The nanobody covered a mostly helical surface of a bacterial Smr domain-containing protein. One helix supplied a row of charged, polar and small side chains, bordered by hydrophobic residues from another helical segment and a loop.

Target sequence: MAKLALDLHDIYNRGAAIESELNRVISQAVANKISVVEIIPGKGSGQLKKHVLRFLAQPEIKKLYHRLEKDDKNFGRIFVHFRF

Starting nanobody: EVQLVESGGGLVQPGGSLRLSCAASRFTIRNYFMYWVRQAPGKGLEWVSEISPVLNLKKYPDSVKGRFTISRDNAKNTLYLQMNSLRPEDTAVYYCAASQDPPPFGSSGLNFDYRGQGTLVTVSS

The two are predicted to dock like this:
């Protein structure tokens, strides 16, 4: 199963670190042809989830993946699906 | 077998500059997280820089930020480290390293898929 997970709950108050880790996991997925990245914003107010969605909406990032799957029932998880 | 070969080390005065190179063979650096790490005499291994594949995000610890610049040339399959404003505390053996599976946030592991044999940088008057 080709899947990566990024759990952001430990760094939710550090915006620069969040941006850096998001860049890293997307880069890893593309470079290694991983079909799904699971991003776990963690518990909280939803601000981190909004930050993640803004990151994924950037044109240079959006062109790298196929679609998003949002699972609000399971800690607001976001699945980024790639097509290679 | 995979090889990473560092070069460009030497003796330099404080405030000087050096450019390190790392030539890779038998694998393509384009798809790897590439690193420079260093080990000062009698000390542990310290990461110095990271460059991500695809998006080329560059990271540095505060100790070298603003002075060191990592870059790669995919056509030459070569990684570089430009070191400016060198200080005596930068004296170390510098290693080039590669990983496809960098540790998750919060991990302190320095476990690389490949690491070179190093090049010595000495900063002294």
């Amino acid at each position: 199963m080709a899947k990566l997970a990024l759990d952001l709950h430990d760094i939710y108050n550090r915006g620069a670190a969040i941006e850096s880790e998001l860049n890293r996991v997307i880069s890893q997925a593309v470079a290694n042809k991983i079909s799904v990245v699971e991003i776990i914003p963690g518990k909280g107010s939803g601000q981190l989830k909004k930050h993640v969605l803004r990151f994924l909406a950037q044109p240079e990032i959006k062109k790298l993946y196929h679609r998003l799957e949002k699972d609000d029932k399971n800690f607001g998880r976001i699945f980024v699906h790639f097509r290679f | 077998e995979v090889q990473l070969v560092e070069s460009g080390g030497g003796l330099v005065q404080p405030g000087g500059s050096l450019r390190l190179s790392c030539a890779a063979s038998r694998f393509t650096i384009r798809n790897y997280f590439m690193y420079w790490v260093r080990q000062a005499p009698g000390k542990g291994l310290e990461w110095v820089s990271e460059i991500s594949p695809v998006l080329n995000l560059k990271k540095y610890p505060d100790s070298v930020k603003g002075r060191f610049t990592i870059s790669r040339d995919n056509a030459k399959n070569t990684l570089y480290l430009q070191m400016n404003s060198l200080r005596p505390e930068d004296t170390a053996v510098y290693y080039c390293a590669a990983s496809q599976d960098p540790p998750p946030f919060g991990s302190s592991g320095l476990n690389f898929d490949y690491r070179g044999q190093g090049t010595l940088v000495t900063v002294s008057s």

Residues are numbered sequentially along each chain, not by an antibody scheme. At the start, the binder's CDR2 lay along the helix from target S20 to A31, with binder E50 forming a salt bridge to target R24. CDR1 and CDR3 met over target R24 and Q28.

Each step compared one mutation with the parent, meaning the best design up to that point. All structures and effects on binding described here were computed, not measured.

## Step 1: F33T

F33T, in CDR1, was predicted to impair binding severely. The phenylalanine had rested against target R24 and Q28, and with threonine the nanobody could not be placed reliably. A short, branched side chain probably could not cover the same surface, so F33 stayed.

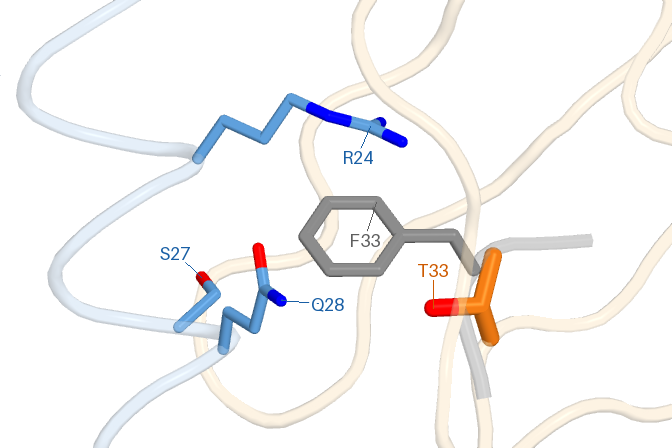
F33T beside target R24, S27 and Q28, with the old side chain in gray, the new one in orange and target residues in blue. Only one of the repeated predictions is pictured each time, with dashes for its possible hydrogen bonds; only those that persist from model to model count as bonds in the text.

## Step 2: P102K

P102K, in CDR3, brought a large predicted loss and was dropped. The proline had also leaned on target R24 and Q28, but the lysine variant had no convincing binding mode. Lysine may have loosened the loop while bringing a positive charge close to that of R24.

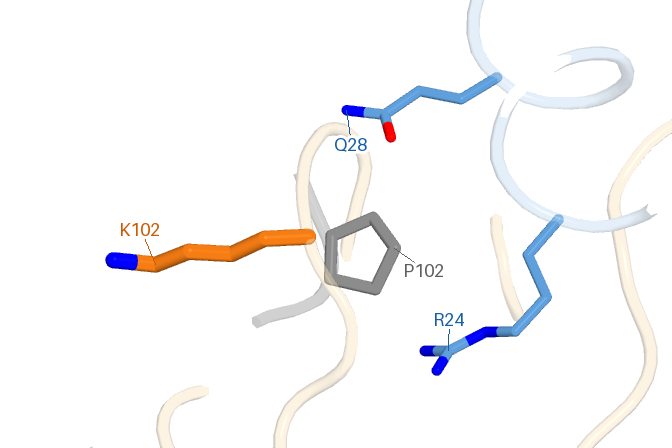
P102K, laid onto the parent's pose, with target R24 and Q28.

## Step 3: L57Y

With L57Y in CDR2, predicted affinity was higher, and the variant became the parent. Both side chains touched target S20 and N23, though a flat ring may have fitted that stretch of helix better. Elsewhere, binder S52 gained a hydrogen bond to target S27, while binder Q100 lost its side-chain hydrogen bond to target N32.

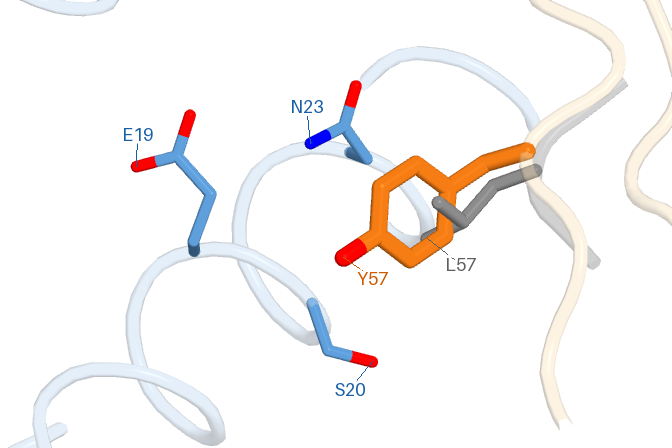
L57Y next to target E19, S20 and N23.

## Step 4: Y57F

Y57F left predicted affinity about the same, and the parent kept its tyrosine. Phenylalanine preserved the contacts with target S20 and N23. Since the two side chains differ only by a hydroxyl, the ring appeared to be the useful part.

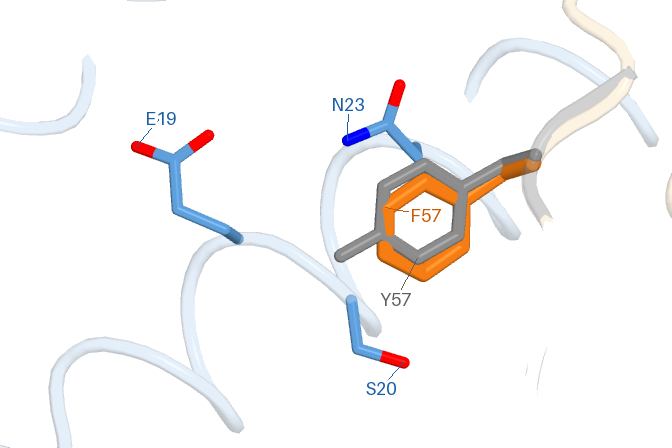
Y57F with target E19, S20 and N23.

## Step 5: L55V

L55V, in CDR2, was expected to reduce affinity sharply and was set aside. The leucine had nestled among target N23, I26, I61 and L64, a largely hydrophobic patch, whereas valine gave no dependable complex. One carbon shorter, it probably lacked the reach to fill this space.

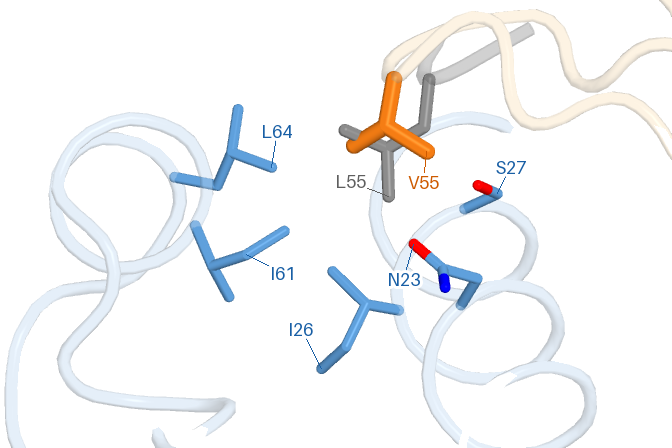
L55V among target N23, I26, S27, I61 and L64.

## Step 6: Q100R

Q100R, in CDR3, gave a predicted gain and was carried forward. In the parent, glutamine had held target N32 only through a backbone hydrogen bond. Arginine kept that bond and added one from its side chain, plausibly helped by its length and many donor groups. Binder N31 also came into contact with target A31.

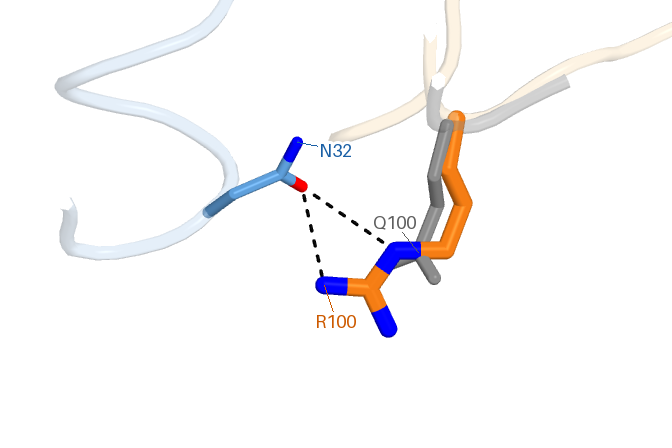
Q100R beside target N32.

## Step 7: R100E

Predicted affinity was far lower with R100E, so arginine remained. Where the parent had hydrogen-bonded to target N32, the variant found no clear way to sit on the target. Glutamine and arginine can both donate side-chain hydrogen bonds and a charged glutamate cannot, which may be part of the reason.

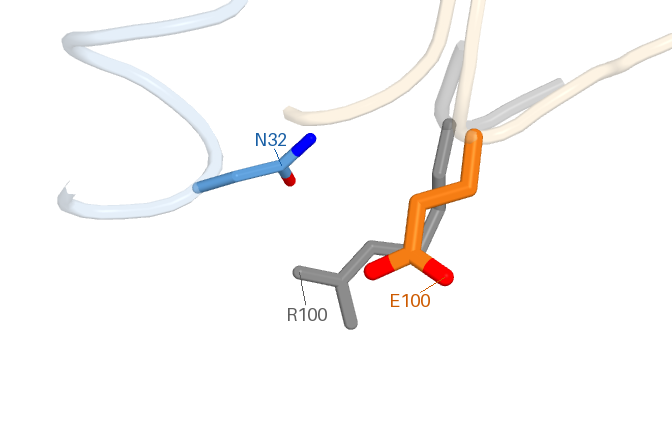
R100E beside target N32.

## Step 8: N31F

The binder's CDR1 mutation N31F was expected to hurt considerably and was not kept. Phenylalanine touched target A31 as asparagine had, while binder K59 lost its packing against target S20. These modest contact changes did not explain so large an effect.

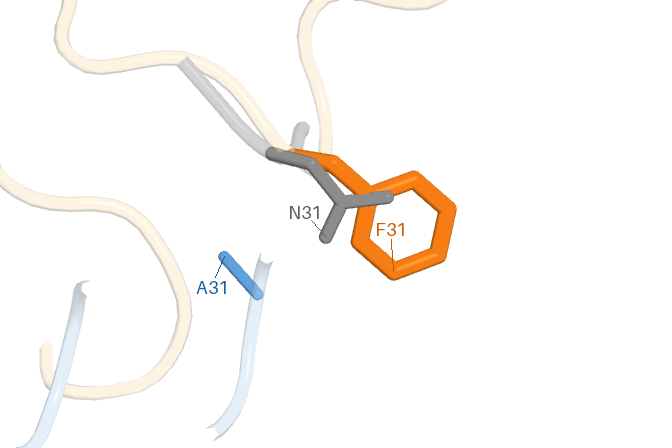
N31F next to target A31.

## Step 9: I29V

I29V, also in CDR1, produced a predicted loss, leaving the parent unchanged. Neither side chain made lasting contact with the target, but binder N31 no longer touched target A31. The isoleucine may have supported the shape of the loop from within.

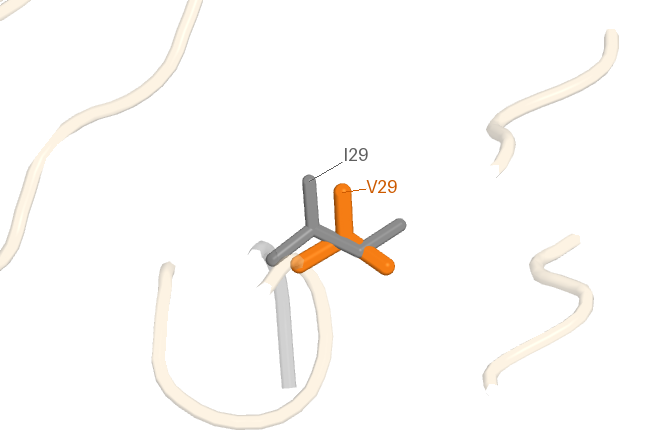
I29V, with no target residue near enough to be drawn.

## Step 10: Y57I

Y57I was predicted to impair binding greatly, and tyrosine stayed. Without the ring against target S20 and N23, the nanobody's position became uncertain. Leucine had also ranked below tyrosine, suggesting that hydrophobicity alone was not enough here.

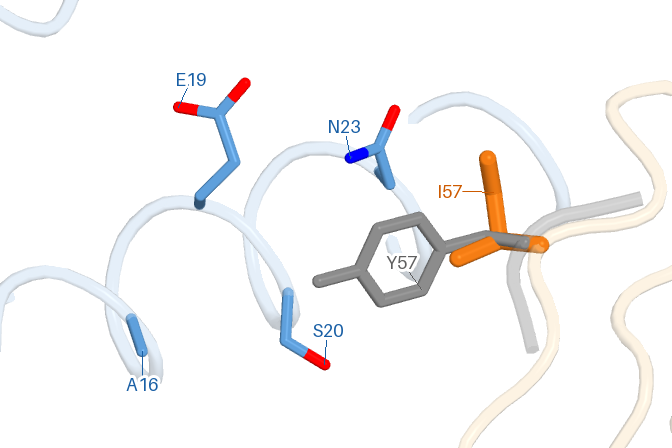
Y57I with target A16, E19, S20 and N23.

## Step 11: K59D

K59D, a charge reversal in CDR2, gave much lower predicted affinity and was rejected. The lysine had touched and hydrogen-bonded to target S20, despite lying near the positive charge of target R24. Aspartate might seem a better neighbor for R24, yet no trustworthy complex emerged. It was perhaps too short to reach S20, or repelled by target E21, the lysine's salt-bridge partner in the starting design.

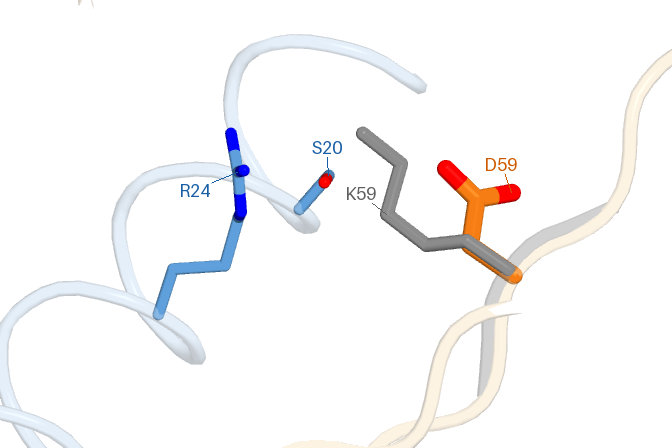
K59D, laid onto the parent's pose, with target S20 and R24.

## Step 12: Y57N

Y57N came with a steep predicted loss and was discarded. Asparagine could in principle hydrogen-bond to the tyrosine's polar partners, target S20 and N23, but the variant had no well-defined placement. Taken together, the variants at this position pointed to a preference for a broad aromatic face.

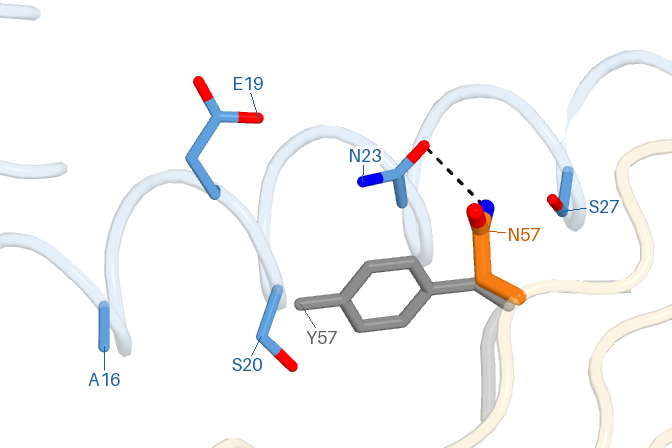
Y57N with target A16, E19, S20, N23 and S27.

## Step 13: S52T

S52T, in CDR2, was expected to enhance affinity, and this variant became the parent. Threonine retained serine's hydrogen bond to target S27 and also touched target R24, presumably through its extra methyl group. Binder V54 picked up a contact with S27 as well, consistent with a snugger fit.

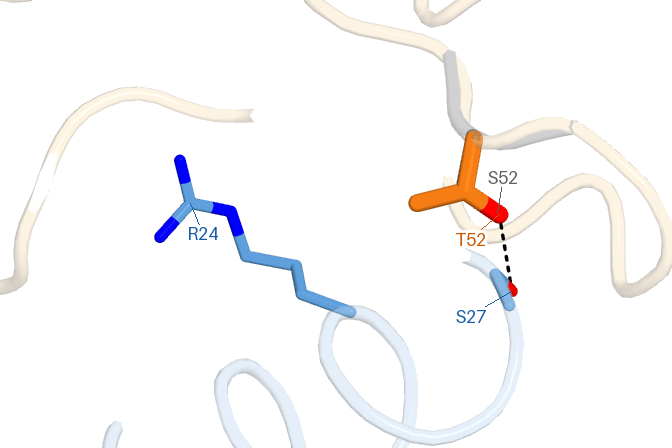
S52T beside target R24 and S27.

## Step 14: D101Y

D101Y, in CDR3, was predicted to be roughly neutral and was not adopted. Aspartate's hydrogen bonds to target Q28 and N32 gave way to a tyrosine lying against N32. The new packing may have offset the lost polar contacts.

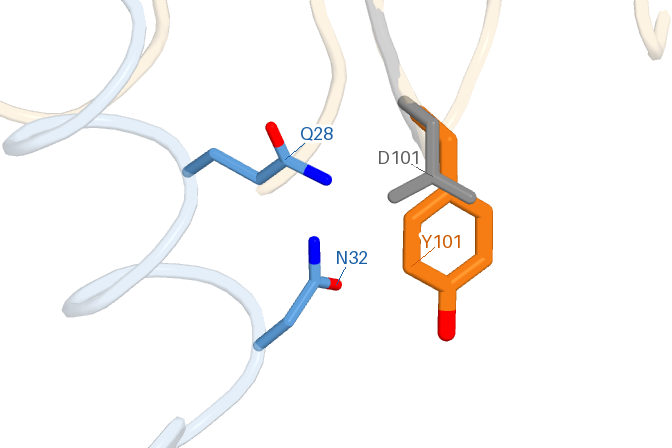
D101Y next to target Q28 and N32.

## Step 15: F33V

F33V was expected to reduce affinity drastically, so the parent stood. With the ring over target R24 and Q28 removed, the complex could no longer be modelled with confidence. Valine resembles threonine in shape but is nonpolar, so the shared problem was probably size or shape rather than polarity.

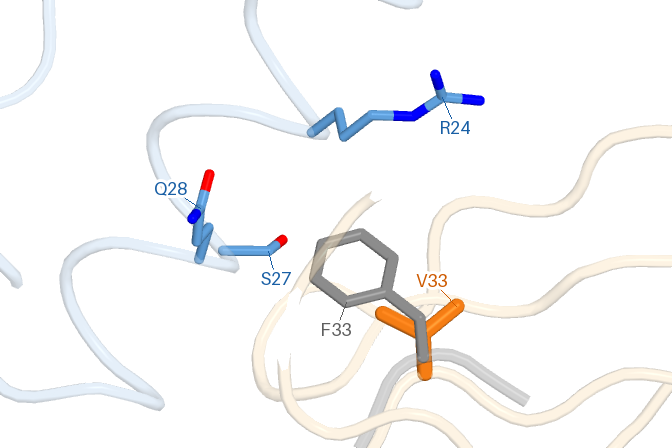
F33V with target R24, S27 and Q28.

## Step 16: T52D

T52D led to a large predicted loss, and threonine was retained. Aspartate still hydrogen-bonded to target S27 and pressed against it, but gave up the contact with target R24. Binder P53 lost its backbone hydrogen bond and packing with S27, while binder F33 and V54 made new contacts there, and binder N31 parted from target A31. Fitting a carboxylate into this close space may have shifted the loop unfavorably.

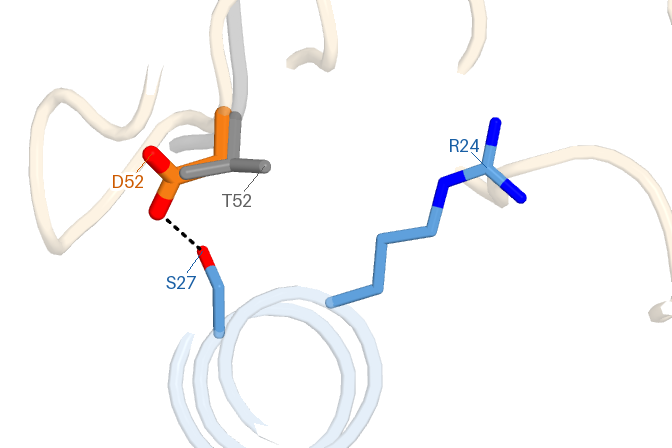
T52D beside target R24 and S27.

## The resulting design

The best design in the series came from step 13 and carried L57Y, Q100R and S52T. Its predicted affinity was far higher than that of the start, although its interface was modelled with only moderate confidence.

Final nanobody: EVQLVESGGGLVQPGGSLRLSCAASRFTIRNYFMYWVRQAPGKGLEWVSEITPVLNYKKYPDSVKGRFTISRDNAKNTLYLQMNSLRPEDTAVYYCAASRDPPPFGSSGLNFDYRGQGTLVTVSS

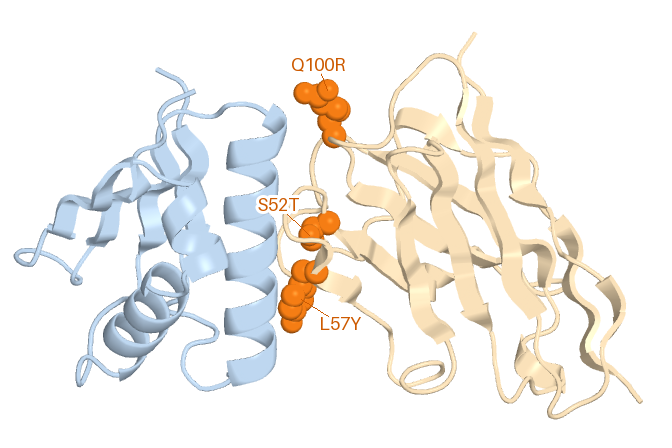
The whole final complex, with the target in pale blue, the binder in pale orange and the side chains that differ from the start as orange spheres.

## What this target wanted from a binder

The predictions favored close coverage of the helix around target R24, S27 and Q28. In the binder, that meant a large ring at F33 and a proline at 102, alongside the E50 salt bridge, which was never varied. Threonine did best at 52, combining a hydrogen bond to S27 with contact against R24.

Around this center, they favored an aromatic side chain, tyrosine or phenylalanine, at binder position 57 over target S20 and N23. Leucine at 55 suited the patch formed by target I26, I61 and L64, lysine at 59 reached target S20, and arginine at 100 hydrogen-bonded to target N32. Binder position 101 accepted either aspartate or tyrosine.

The predictions argued against short or branched replacements for the rings, a smaller side chain at 55, lysine at 102, and acidic residues at 52, 59 or 100, even with a target arginine near 52 and 59. They also favored leaving binder N31 and I29 in place, although the first met only an alanine and the second had no steady contact with the target.